The target is orotidine 5'-phosphate decarboxylase from Gammaproteobacteria.

Target sequence: MSTKKLIVALDFSNSEEVSQIINFLNPEKCILKVGLQLYLAEGESILDLLTNKGFEIFLDLKLHDIPNTVNKAVEEIAQFNILMTTIHLQGGAEMIEAAKSAAGNTKILGVSLLTSLDENDTSELYGNSFDDQFTKLITLAKSSSVDGIVCSPKELISLHDLNKIKVVPGIRNTQTNDDQKRTMTSQEAYAQGADYIVVGRPITQANNIEAAIEEYLV

Starting binder: SDEEADEEMRRMFRKANKLVKKGDPESLEEAKKILKEIEKKIEKGEYKLRPYLQIAAGQTAIQELEQ

The two are predicted to dock like this:
């Protein structure tokens, strides 16, 4: 486990955008999330850039492939000293064990259902309601070797009994102009058992990034 | 040679990534074919590159764009 709990999402399309803000991010205060967009654009070079600056990395690629491919991909990830990486729980037990067996010191986090899915999607894809499919995937996470999960603020509330790492995106301490939908604050997430929170634009687009980081620390 | 094989794979990945970036259905189908061909070549040979992470990331990106 890292001593840091704040993950800053680098939701950029290239390393030049990262370089514009990297000196305002503090490796002693936050972990950096590299997602699919940035990784496809830059490949290994972005991982080297961030580690050379002293940052721990959450490599959030949500791997979902046959077990052998995931095993080999995770073996490659382990060579970069990545703190945590993600796989889809929907890939099943064999894929999960293949990932974990190759992970070394890298934590393997399960992703349950994509937030873009609704009841019609889960019925068509799995033959289950959203809540039933989510419960089955969490049961799989409990019985498997995954070190933790990525879950929404709503899901976090229902996962008090899960004794694994919980990484919670969708955290915002300020409301947007569309205020009909309340967001969970960092303090609420930590109180509800989040081990890590993920914050993107509220930090990366702040007028004062260093001050914004301080607002999200424990 | 290992250097020539690695260079060929780099070209194939660059082509696939350009097609994924275009994002239209025809381009995504072509990108899938390229990634599958890379996968076959990897299974039959030894390479210095770390290609499996790029293959897995490419496939995940295609799946997200098709949804």
């Amino acid at each position: 486990m890292s001593t840091k709990k704040l993950i800053v999402a680098l939701d950029f399309s290239n390393s030049e955008e990262v370089s514009q803000i990297i000196n305002f991010l503090n490796p002693e205060k936050c972990i950096l999330k590299v997602g699919l967009q940035l990784y496809l654009a830059e490949g290994e070079s972005i991982l080297d850039l961030l580690t050379n600056k002293g940052f721990e990395i959450f490599l959030d690629l949500k791997l979902h492939d046959i077990p052998n491919t995931v095993n080999k991909a995770v073996e490659e990830i382990a060579q970069f000293n990545i703190l945590m990486t993600t796989i889809h729980l929907q890939g099943g037990a064999e894929m999960i064990e293949a990932a974990k067996s190759a992970a070394g010191n890298t934590k393997i986090l399960g992703v349950s259902l994509l937030t873009s899915l609704d009841e019609n999607d889960t019925s068509e894809l799995y033959g289950n309601s959203f809540d039933d499919q989510f419960t089955k995937l969490i049961t799989l996470a409990k019985s498997s070797s995954v070190d933790g999960i990525v879950c929404s603020p709503k899901e976090l509330i229902s996962l008090h009994d899960l004794n694994k790492i919980k990484v919670v995106p969708g955290i915002r301490n300020t409301q947007t102009n569309d205020d009909q939908k309340r967001t969970m604050t960092s303090q609420e997430a930590y109180a509800q058992g989040a081990d890590y929170i993920v914050v993107g634009r509220p930090i990366t687009q702040a007028n004062n990034i260093e001050a914004a980081i301080e607002e999200y620390l424990v | 040679s290992d250097e020539e094989a690695d260079e060929e794979m780099r070209r194939m990945f660059r082509k696939a990534n350009k097609l994924v970036k275009k994002g239209d259905p025809e381009s995504l189908e072509e990108a899938k074919k390229i990634l599958k061909e890379i996968e076959k070549k990897i299974e039959k040979g030894e390479y210095k590159l770390r290609p499996y992470l790029q293959i897995a990331a490419g496939q995940t990106a295609i799946q997200e764009l098709e949804q």

Every structure and outcome here is predicted by computation, not measured.

## Step 1: Lysine 21 to leucine

We begin in the binder's first helix, changing lysine 21, which has no steady contact with the target, to leucine. Predicted binding is much stronger, and this variant becomes the parent, the design we build on and compare against. Leu21 rests against the target's Gln37, Leu40 and Ala41, probably giving this helix a hydrophobic foothold. The binder's Asn17 and Val20 also reach target Leu40, and its Gln59 gains a hydrogen bond to target Asp65.

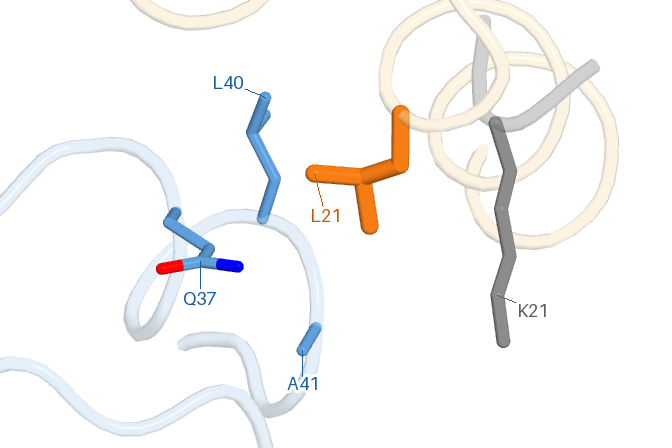
Lysine 21 (gray) to leucine (orange), with target Gln37, Leu40 and Ala41 in blue. Dashes in these pictures mark polar contacts in a single prediction; the text counts only contacts that most of the models share.

## Step 2: Leucine 21 to phenylalanine

Now leucine 21, on that same patch, becomes phenylalanine. The mutation is computed to be unfavorable, so leucine stays. The ring keeps target Gln37 and Leu40 but misses Ala41, and the contacts just gained by binder Val20 and Gln59 disappear. A flat ring seems to fit less well than a branched chain.

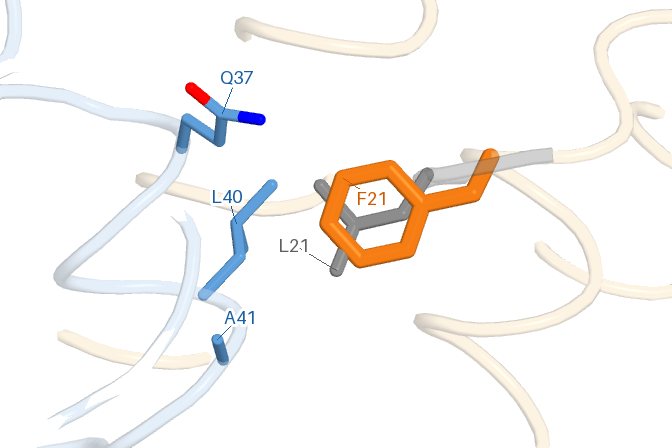
Leucine 21 to phenylalanine, with target Gln37, Leu40 and Ala41.

## Step 3: Alanine 57 to tyrosine

In the binder's third helix, we change alanine 57, which lies against target Tyr39, to tyrosine. By the model, this variant is far less likely to bind, and we drop it. It cannot be placed reliably on the target, perhaps because a ring overfills the space a methyl group occupied.

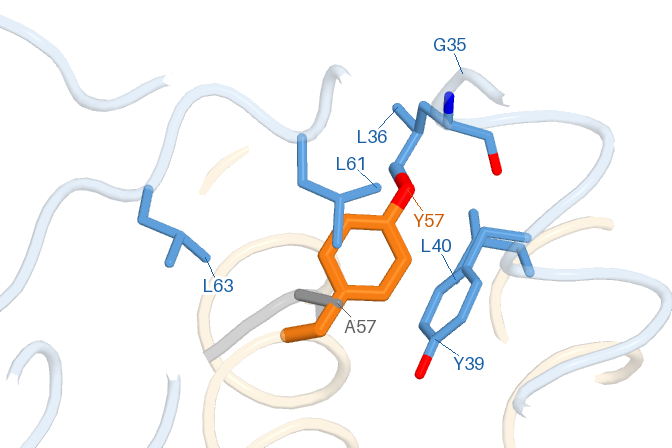
Alanine 57 to tyrosine, with target Leu36, Tyr39, Leu40, Leu61 and Leu63.

## Step 4: Glutamine 54 to aspartate

The binder's glutamine 54 also leans on target Tyr39, and we change it to aspartate. Predicted binding is stronger, so Asp54 joins Leu21 in the parent. It keeps the packing and adds a hydrogen bond to that tyrosine, suggesting that the shorter side chain puts an acceptor where the hydroxyl can use it.

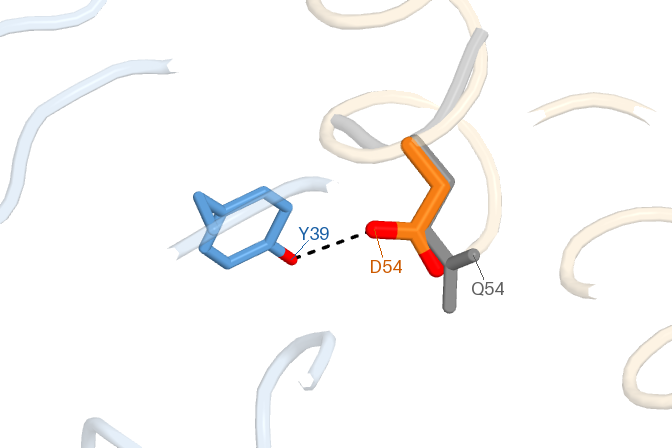
Glutamine 54 to aspartate, beside target Tyr39.

## Step 5: Leucine 21 to tryptophan

Back on the target's Gln37, Leu40 and Ala41, we take leucine 21 to tryptophan. This is computed to be strongly unfavorable, and the parent stands. Of that patch, tryptophan touches only Gln37, and binder Val20 and Gln59 again lose their partners. As with phenylalanine, a bulky ring may keep the helix from settling.

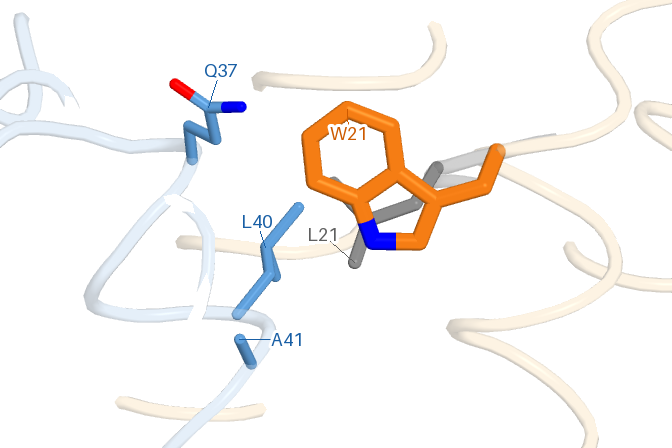
Leucine 21 to tryptophan, with target Gln37, Leu40 and Ala41.

## Step 6: Positions 13, 20 and 64

Three mutations come together: phenylalanine 13 to isoleucine, valine 20 to isoleucine and glutamate 64 to methionine. In the binder's first helix, Phe13 has no steady partner and Val20 touches target Leu40; in its third, Glu64 hydrogen-bonds to target His88.

The combination is more likely to bind, by the model, and all three carry forward. Ile13 still lacks a steady contact, Ile20 stays on target Leu40, and Met64 gives up the hydrogen bond and just grazes target Leu36. Extra nonpolar surface near those leucines may help, but we cannot credit any one mutation.

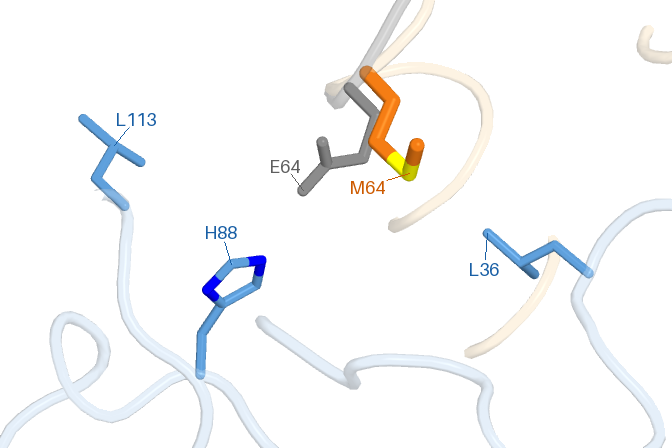
Glutamate 64 to methionine, with target Leu36, His88 and Leu113.

## Step 7: Aspartate 54 to tryptophan

Next, aspartate 54, hydrogen-bonded to target Tyr39, becomes tryptophan. Predicted binding is much weaker, so we keep aspartate. Tryptophan loses that bond and only brushes target Tyr39 and Leu40. Binder Gln59 and Gln63 also lose their hydrogen bonds to the target loop carrying His64 and Asp65, so the bulk may be shifting the helix.

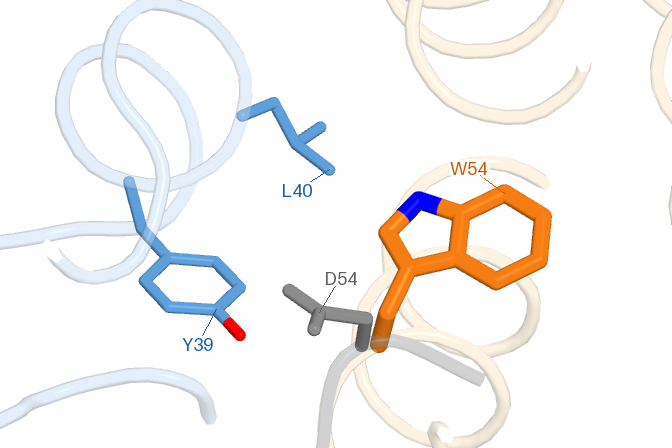
Aspartate 54 to tryptophan, with target Tyr39 and Leu40.

## Step 8: Lysine 18 to arginine

Lysine 18, in the binder's first helix, makes no lasting target contact, and we change it to arginine. Predicted binding is about the same, and the parent is retained. Arginine finds no partner either, as we might expect when one positive side chain replaces another away from the interface.

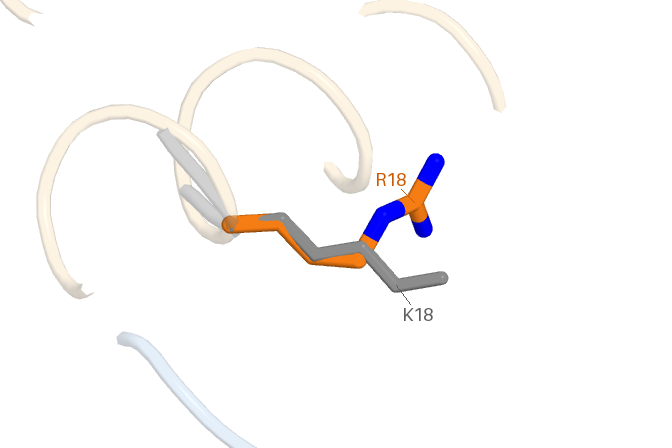
Lysine 18 to arginine, with no target residue near enough to draw.

## Step 9: Leucine 53 to tyrosine

Leucine 53, in the binder's third helix, nestles among target Tyr39, Ala73, Glu76 and Ile77, with a backbone hydrogen bond to Glu76. We change it to tyrosine. The model makes this variant far less likely to bind, and leucine stays. Tyrosine keeps those neighbors and adds target Leu61, but the backbone bond goes, as does binder Gln59's bond to target Asp65. Accommodating the ring probably disturbs how the helix sits.

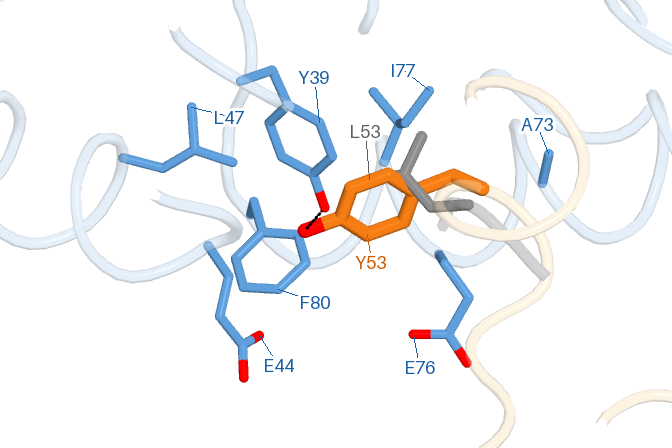
Leucine 53 to tyrosine, with target Tyr39, Ala73, Glu76 and Ile77.

## Step 10: Positions 52, 53 and 54

Here we change tyrosine 52 to aspartate, leucine 53 to valine and aspartate 54 to glycine. Tyr52 lies along target Lys72 and makes a backbone hydrogen bond to Glu76, Leu53 fills the pocket we just saw, and Asp54 bonds to target Tyr39.

The set is computed to be highly unfavorable and is discarded. No dependable binding arrangement emerges. Trimming three neighboring contact residues plausibly removes too much interface, though their effects cannot be separated.

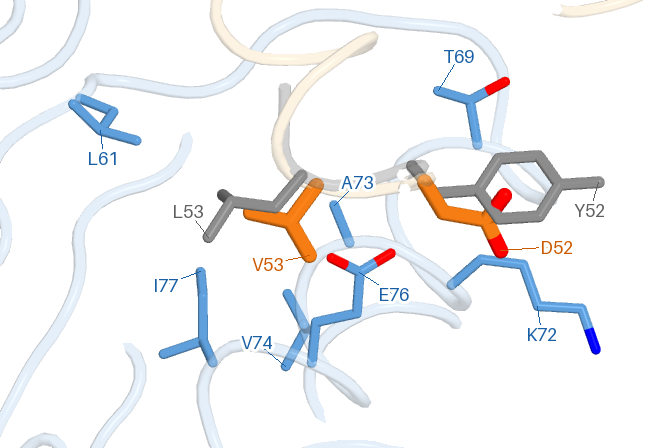
Tyrosine 52 to aspartate and leucine 53 to valine, overlaid on the parent's pose, with target Lys72, Ala73, Glu76 and Ile77.

## Step 11: Isoleucine 55 to valine

Further along the binder's third helix, isoleucine 55 has no steady target partner, and it becomes valine. Predicted binding is essentially unchanged, so isoleucine remains. Valine makes no steady contact either, and the missing carbon presumably matters little to the interface.

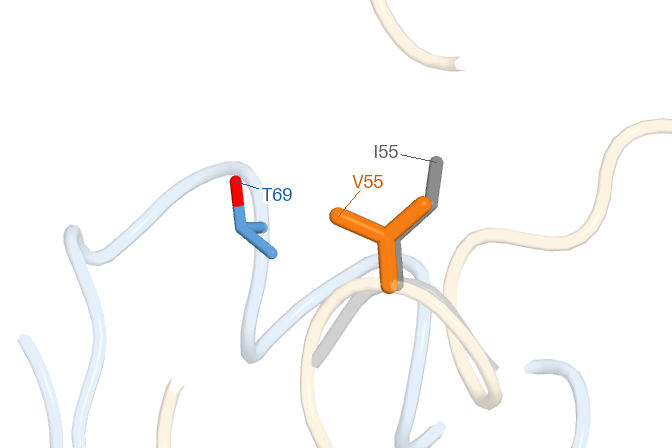
Isoleucine 55 to valine, with target Thr69.

## Step 12: Leucine 53 to tryptophan

We return to the pocket of target Tyr39, Ala73, Glu76 and Ile77, changing leucine 53 to tryptophan. Predicted binding is weaker, and we keep the parent. Yet tryptophan reaches further, to target Leu47, Leu59 and Phe80, and hydrogen-bonds to Tyr39, Glu44 and Glu76. Binder Gln59, meanwhile, loses target Asp65. The new contacts may partly offset a poorer seating of the helix, which could explain why tryptophan costs less than tyrosine.

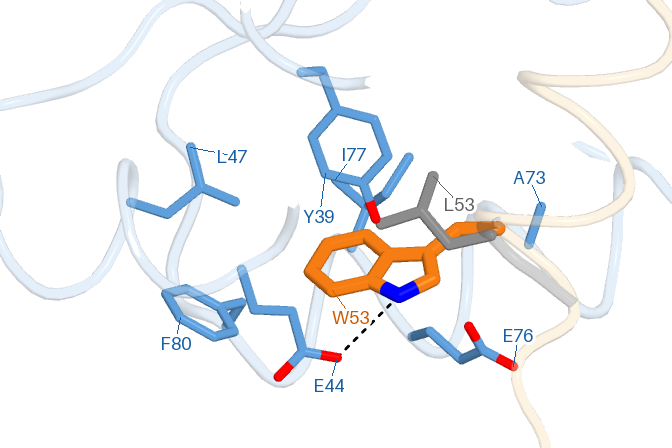
Leucine 53 to tryptophan, with target Tyr39, Glu44, Leu47, Glu76 and Phe80.

## Step 13: Alanine 56 to aspartate

The binder's alanine 56, in light contact with target Leu63, Asp65, Thr69 and Ala73, becomes aspartate. By the model, binding is far less likely, so alanine stays. The new negative charge sits close to target Asp65, and binder Gln59, Thr60 and Gln63 all lose their hydrogen bonds to that loop. Repulsion, crowding or both could be responsible.

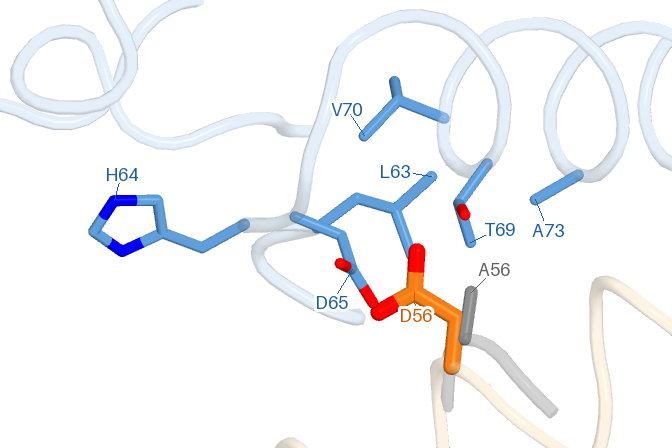
Alanine 56 to aspartate, with target Leu63, His64, Asp65 and Thr69.

## Step 14: Alanine 56 to asparagine

What if alanine 56, beside the same loop, becomes asparagine, similar in size to aspartate but neutral? This too is computed to be strongly unfavorable, and is set aside. Asparagine presses against target Leu63, and the same hydrogen bonds vanish. Charge alone cannot explain both results; more likely, there is too little room.

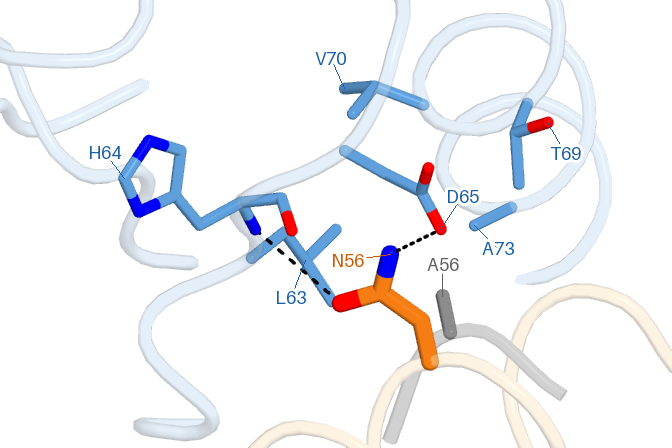
Alanine 56 to asparagine, with target Leu63, His64, Asp65 and Thr69.

## Step 15: Positions 56, 58 and 59

Now we combine alanine 56 to arginine, glycine 58 to valine and glutamine 59 to isoleucine. Ala56 skims the target loop, Gly58 grazes target Leu40, and Gln59 hydrogen-bonds to target Asp65. Predicted binding is far weaker, and none is kept. The model finds no convincing placement for the binder. Added bulk and a lost hydrogen-bond donor are plausible causes, but this step isolates neither.

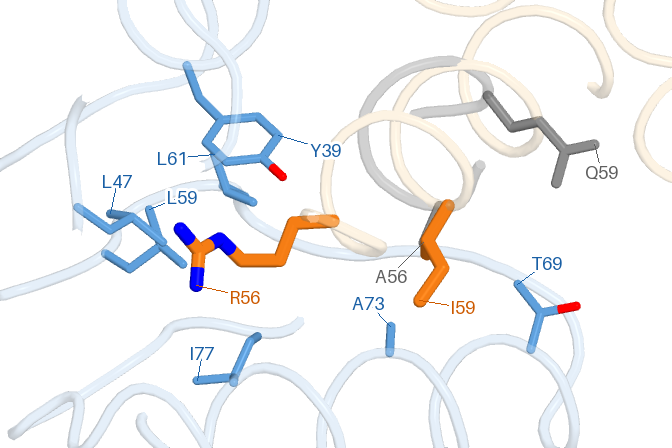
Alanine 56 to arginine and glutamine 59 to isoleucine, overlaid on the parent's pose, with target Tyr39, Leu61, Thr69 and Ala73.

## Step 16: Leucine 53 to arginine

We change leucine 53, seated among target Tyr39, Ala73, Glu76 and Ile77, to arginine. The variant is much less likely to bind, by the model, and leucine remains. Arginine forms a salt bridge with target Glu44 and a hydrogen bond to Tyr39, but leaves Ala73. Those gains probably cannot repay the cost of burying a charge in a largely nonpolar pocket.

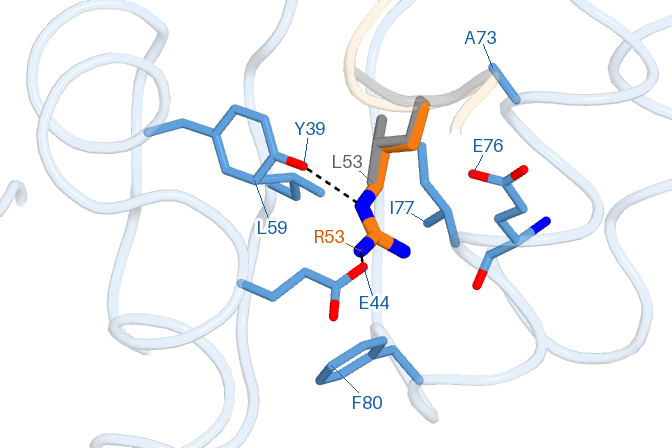
Leucine 53 to arginine, with target Tyr39, Glu44, Glu76, Ile77 and Phe80.

The best design overall comes from step 6, with Ile13, Ile20, Leu21, Asp54 and Met64, and its predicted binding is far stronger than the starting binder's.

Its sequence: SDEEADEEMRRMIRKANKLILKGDPESLEEAKKILKEIEKKIEKGEYKLRPYLDIAAGQTAIQMLEQ

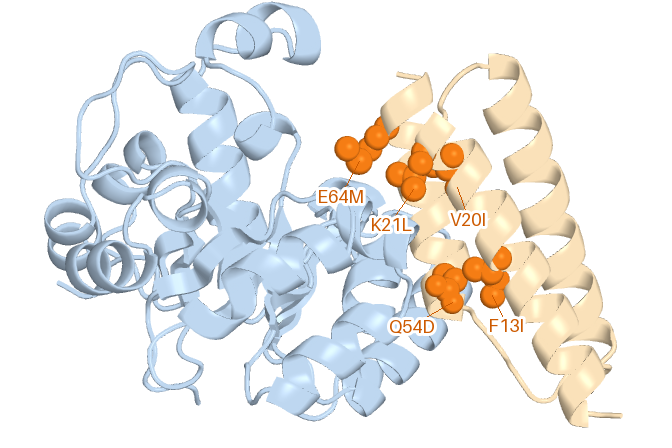
The final complex, with the target pale blue, the binder pale orange and side chains that differ from the start as orange spheres.

So what does this target want? On the binder's first helix, the predictions favor branched hydrophobic side chains around target Leu40: leucine at 21, with isoleucine beside it at 20. On the third, they favor leucine at 53 in the pocket by target Tyr39 and Ile77, aspartate at 54 to hydrogen-bond with that tyrosine, and small alanines at 56 and 57. The favored design also rests its Tyr52 on target Lys72, and bonds its Gln59 to target Asp65 and its Thr60 and Gln63 to the backbone of target His64.

The predictions disfavor aromatic rings at binder positions 21, 53, 54 and 57, arginine at 53, and larger polar residues at 56, while conservative swaps at 18 and 55 make little difference. Above all, they favor a fit that preserves the hydrogen bonds to the target loop over one that simply adds contacts.